Student: How does a nanobody grip a patch that mixes greasy side chains, charges and exposed backbone?

Tutor: It has to cover the nonpolar parts while finding partners for any polar groups it buries. Here the patch belongs to an NADPH-dependent FMN reductase-like domain-containing protein from Methanomicrobiales. All the structures and binding changes we discuss are computed, and none is measured in the lab.

Student: These are the sequences, numbered straight along each chain, without an antibody scheme.

Target: MTRILAINGSPRKRGNTETVLDAFLRGAESAGAEISKITLVDIDHKNCRGCNACHKKGVCILTDDLTPIFEEVMSSDILVLASPIYSMTVTAEMKSFIDRGQFLWAQKFVTKTLSFSPEHLANHIGVYLGTSGQDILHIFDGAFPVVCAFFNDAGFSYTENVLFPGMDQHGGVKGWPESVAKAESEGRRIAGLLNSS

Starting nanobody: QVQLVESGGGLVQAGGSLRLSCAASGFTNPIIRMAWYRQAPGKEREWVAAIFPAGSRIRYADSVKGRFTISRDNAKNTVYLQMNSLKPEDTAVYYCNVQEEQVNRAAENYWGQGTQVTVSA

Each edit is to the best nanobody so far, the parent. Is the predicted effect of A54V on affinity positive, negative, or null?

Tutor: Positive, and large. In CDR2, A54 has no steady contact, whereas valine rests against the target's helical P118 and A122. Its extra methyl groups probably fill out a nonpolar contact. Elsewhere, binder F52 leaves A122, framework Y37 and W47 engage target R189, and binder R57 hydrogen-bonds to the L193 backbone. This variant becomes the parent.

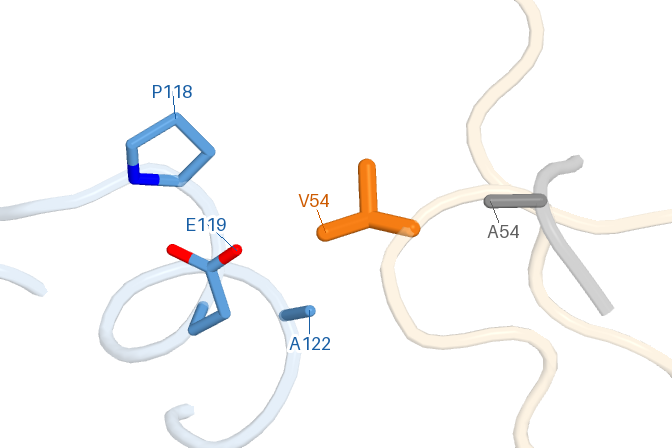
A54V near target P118, E119 and A122, with the old binder laid onto the new pose, the old side chain gray, the new one orange and target residues blue. Dashes in these pictures mark polar contacts in a single prediction; the text follows the consensus of the predictions, so the two can differ.

Student: Is the F52I variant expected to keep, gain or lose binding?

Tutor: Likely to lose a great deal. The parent's CDR2 phenylalanine lies against target L193, while isoleucine only grazes A122, perhaps lacking the ring's reach. Binder R33 also loses its salt bridge to target E160, and Y37 its hydrogen bond to R189. F52 stays.

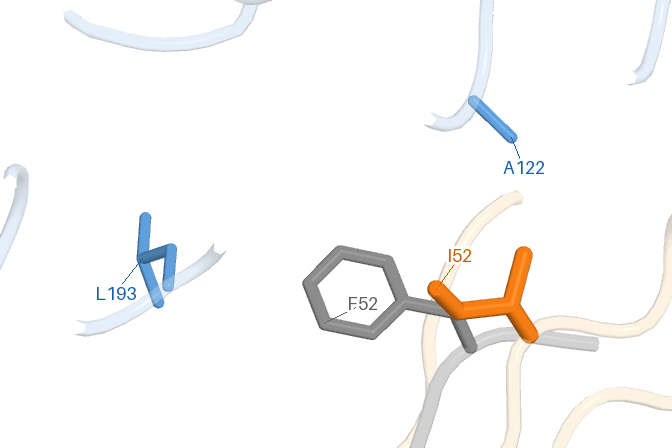
F52I beside target A122 and L193.

Student: Say what I32R does to the modelled interaction.

Tutor: It loosens it. In CDR1, I32 rests on target T159. Arginine keeps that contact and adds hydrogen bonds to target S157 and the L121 backbone, but the pose shifts. Binder R57 gains a salt bridge to E119, while the R33–E160 and Y37–R189 links break. The new bonds apparently cannot repay the displacement, so I32 stays.

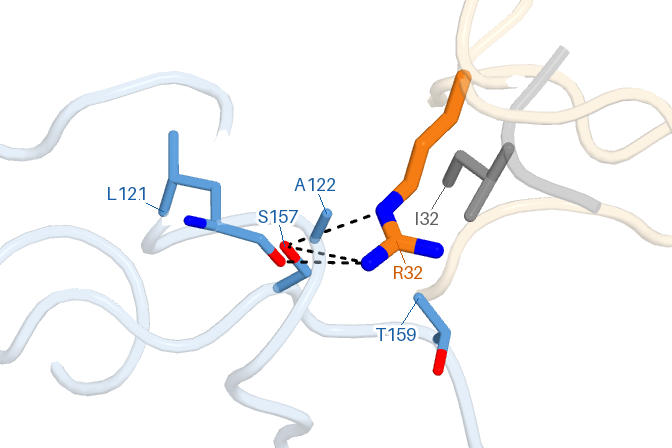
I32R among target L121, A122, S157 and T159.

Student: Is the A106Y variant predicted to bind better than the parent, worse, or the same?

Tutor: Much worse. In CDR3, A106 sits against target Y158. With tyrosine, no reliable pose emerges, so its contacts are unknown. Crowding is a plausible cause, and alanine stays.

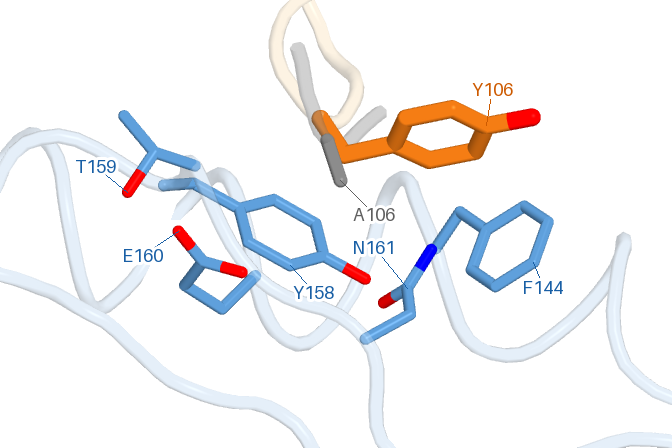
A106Y with target F144 and Y158 through N161.

Student: Is the R59S version expected to be a better binder than the parent?

Tutor: Yes, by a wide margin. In CDR2, R59 touches target L193 and N195 and hydrogen-bonds to the N195 backbone. Serine still touches L193 and bonds to that residue's backbone instead. Binder R33 now reaches L193 too, and R57 trades backbone bonds with A122 and L193 for one with L194, which it also leans on. A small polar side chain may let CDR2 settle against the end of this helix. The new parent carries A54V and R59S.

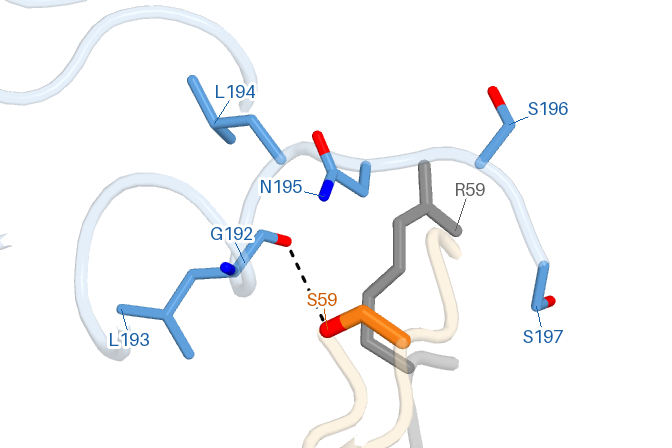
R59S beside target G192 through S197.

Student: If we make R105T, do we lose predicted affinity?

Tutor: No, it is about the same. CDR3's R105 lies against target F144. Threonine just brushes F144, C148 and Y158, and binder N104 leaves P145. That suggests neither the positive charge nor close packing here is essential. With no clear gain, the parent keeps R105.

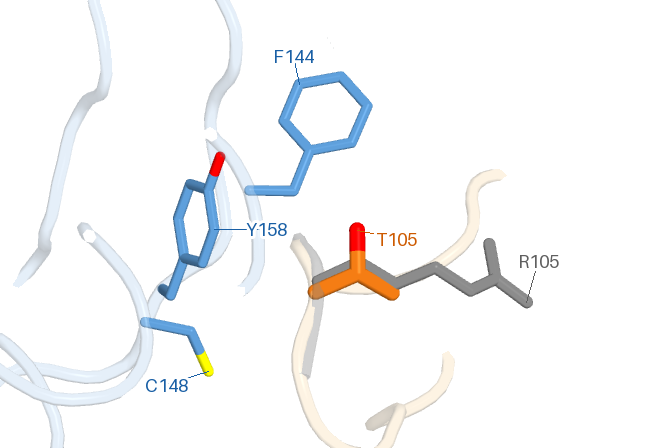
R105T near target F144, C148 and Y158.

Student: Is the computed effect of S59P on affinity positive, negative, or null?

Tutor: Negative. Proline keeps the contact with target L193 but has neither a hydroxyl nor a backbone NH to donate, and serine's hydrogen bond disappears. Binder R33 also leaves L193. Compactness alone seems insufficient, so S59 stays.

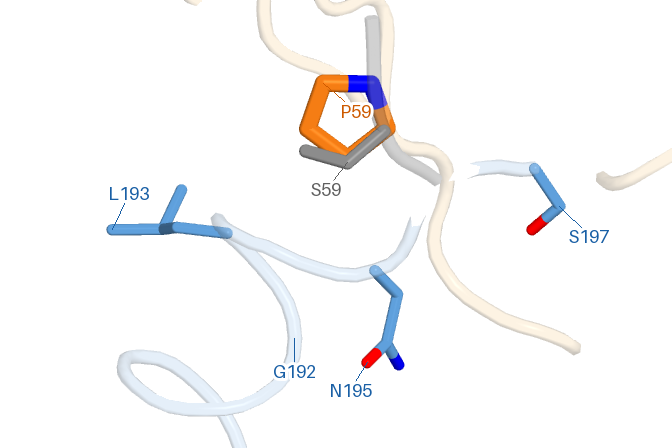
S59P with target G192, L193, N195 and S197.

Student: Should we expect the Q99L variant to keep, gain or lose binding?

Tutor: To lose it heavily. CDR3's Q99 hydrogen-bonds to the backbone of target T159, and the leucine variant has no trustworthy pose. Leucine is similar in size but lacks the amide, so it may leave that backbone without a partner. Q99 stays.

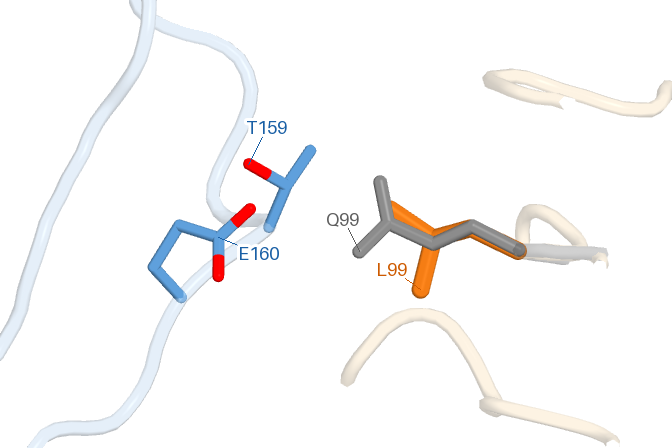
Q99L laid onto the parent's pose, near target T159 and E160.

Student: Say what S59N does to the predicted interaction.

Tutor: It loosens it greatly. Asparagine still touches target L193 but hydrogen-bonds to the G192 and N195 backbones instead. Binder R57 regains its earlier bonds to A122 and L193, while R33 leaves L193 and Y37 loses R189. The longer side chain seems to find partners at its neighbors' expense. Serine stays.

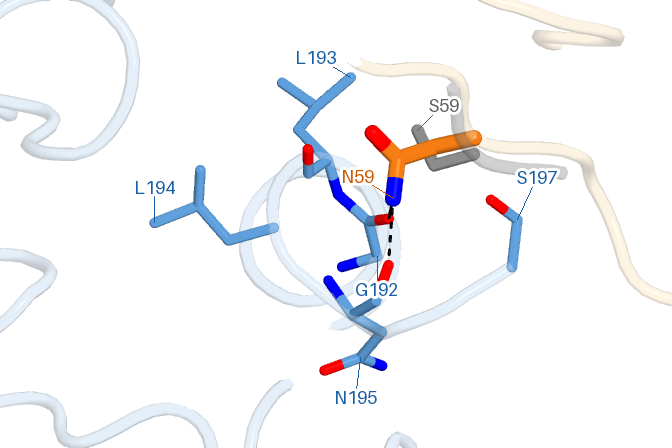
S59N beside target G192 through N195 and S197.

Student: Does the A106T variant come out better, worse, or the same for predicted binding?

Tutor: Far worse. Alanine's contact with target Y158 gives way to a complex that cannot be modelled with confidence. Threonine is much smaller than tyrosine, so even modest extra bulk may be unwelcome. A106 stays.

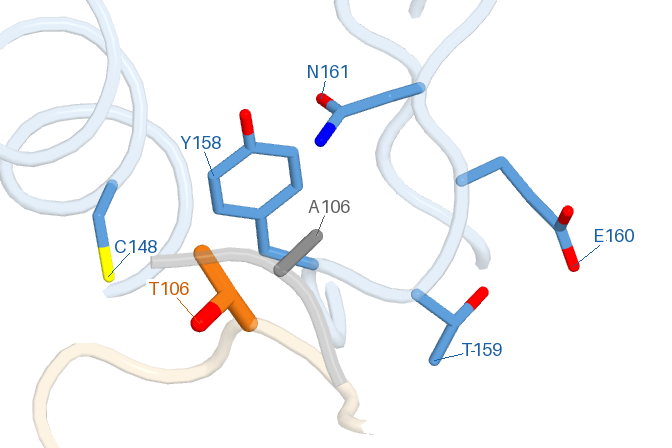
A106T laid onto the parent's pose, with target C148 and Y158 through N161.

Student: Is the S59Y version predicted to bind better than the parent?

Tutor: No, it is a much poorer binder in the prediction, with no dependable pose. Tyrosine has a hydroxyl, but at the far end of a ring, probably too far out to copy serine's bond to the target's L193 backbone. S59 stays.

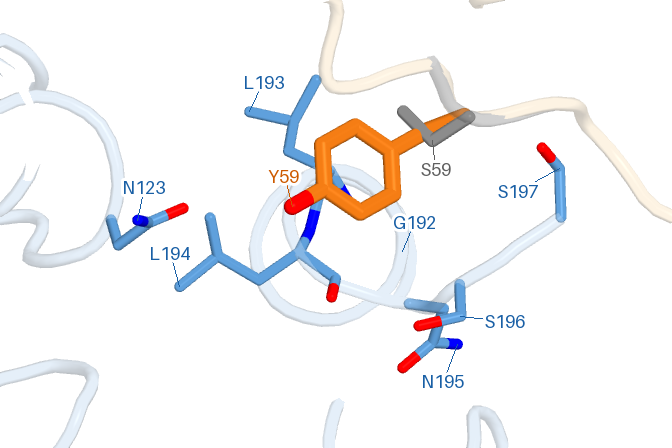
S59Y laid onto the parent's pose, near target N123 and G192 through S197.

Student: If we make I58V, does the modelled affinity fall?

Tutor: No, it roughly holds. This CDR2 residue hydrogen-bonds to target S197 through its own backbone, and valine does likewise, which probably explains why a lost carbon matters little. The parent keeps I58.

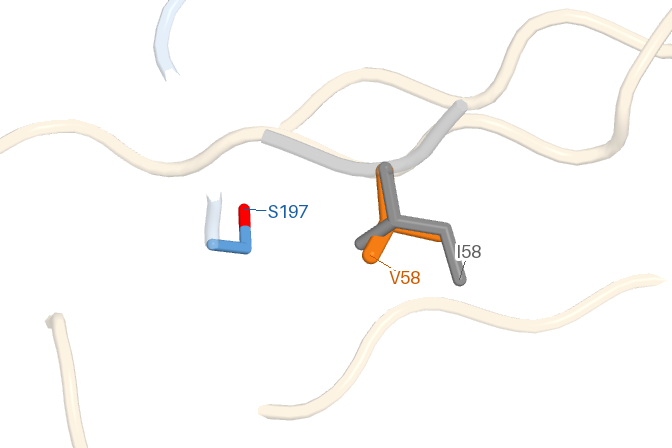
I58V beside target S197.

Student: Is the expected effect of A107E on affinity positive, negative, or null?

Tutor: Strongly negative. CDR3's A107 pairs backbone to backbone with target Y158 and rests on T159. The glutamate variant yields no convincing pose. Such close pairing may leave little room for a long, charged side chain, especially near the target's acidic E160. A107 stays.

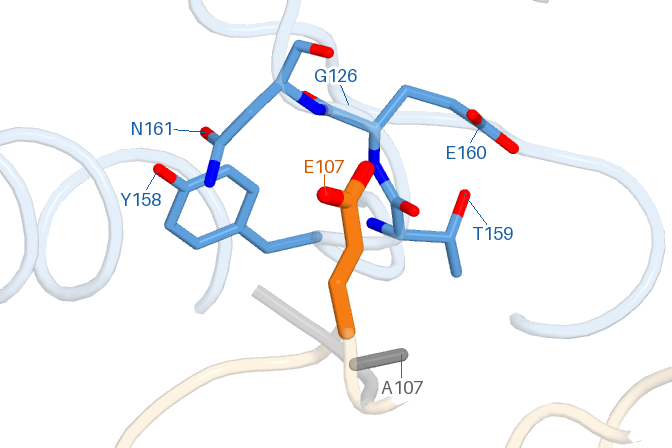
A107E laid onto the parent's pose, with target G126 and Y158 through N161.

Student: Is the A106F variant likely to keep, gain or lose binding in the prediction?

Tutor: Likely to lose a lot. Where alanine touches target Y158, phenylalanine spreads across Y158, T159, E160 and N161. New hydrogen bonds form elsewhere, but binder N104 and R105 leave target P145 and F144. As with tyrosine and threonine, the added bulk may disturb how CDR3 sits. Alanine stays.

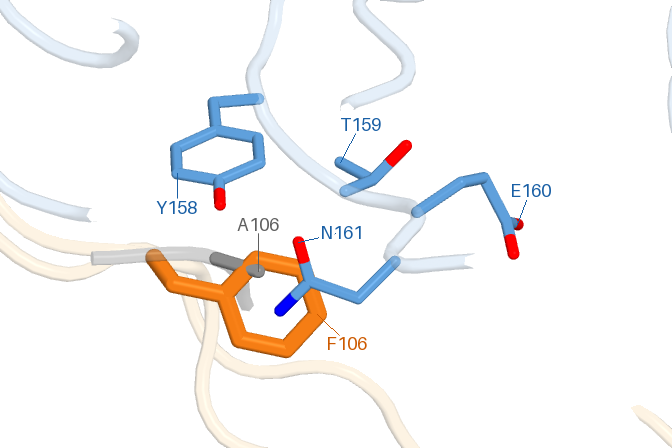
A106F against target Y158 through N161.

Student: Say what R105H does to the computed interaction.

Tutor: It loosens it, and R105 stays. Histidine lies against target F144 just as arginine does, while threonine is tolerated with only a glancing touch. The contacts do not explain this loss.

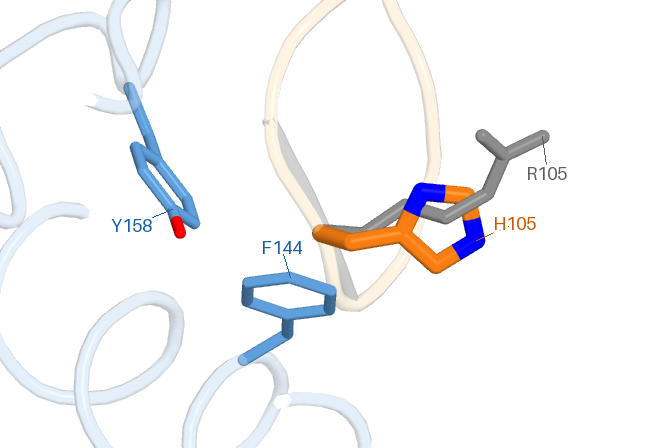
R105H near target F144 and Y158.

Student: Which design is best overall?

Tutor: The one carrying A54V and R59S, predicted to bind far better than the starting nanobody, with a confidently modelled interface.

Final nanobody: QVQLVESGGGLVQAGGSLRLSCAASGFTNPIIRMAWYRQAPGKEREWVAAIFPVGSRISYADSVKGRFTISRDNAKNTVYLQMNSLKPEDTAVYYCNVQEEQVNRAAENYWGQGTQVTVSA

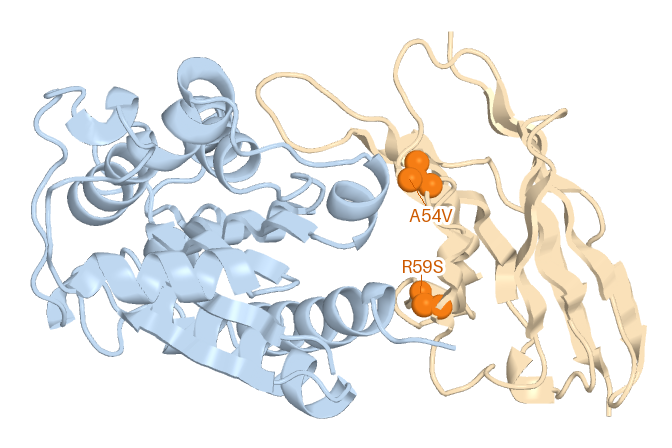
The whole final complex, with the target pale blue, the binder pale orange and side chains that differ from the start as orange spheres.

Student: So what does this target want from a binder?

Tutor: The predictions favor a close fit in three areas. Against the target's P118–A122 stretch, they favor a compact nonpolar side chain, valine at binder position 54.

Around the target's last helix, they favor the ring of F52 over isoleucine, and a small hydrogen-bond donor, serine, at 59 to meet the L193 backbone. Binder Y37, W47 and R57 support this area, and R33 forms a salt bridge with target E160.

Along target Y158 and T159, they favor nonpolar I32, the amide of Q99, and alanines at 106 and 107, where the two backbones pair.

Binder position 58 accepts valine, and 105 accepts threonine, though histidine fares worse. The predictions argue against added bulk at 106, glutamate at 107, leucine at 99, and proline or larger side chains at 59. They also warn against chasing contacts: I32R, S59N and A106F each make new ones, disturb existing ones, and are predicted to bind more weakly.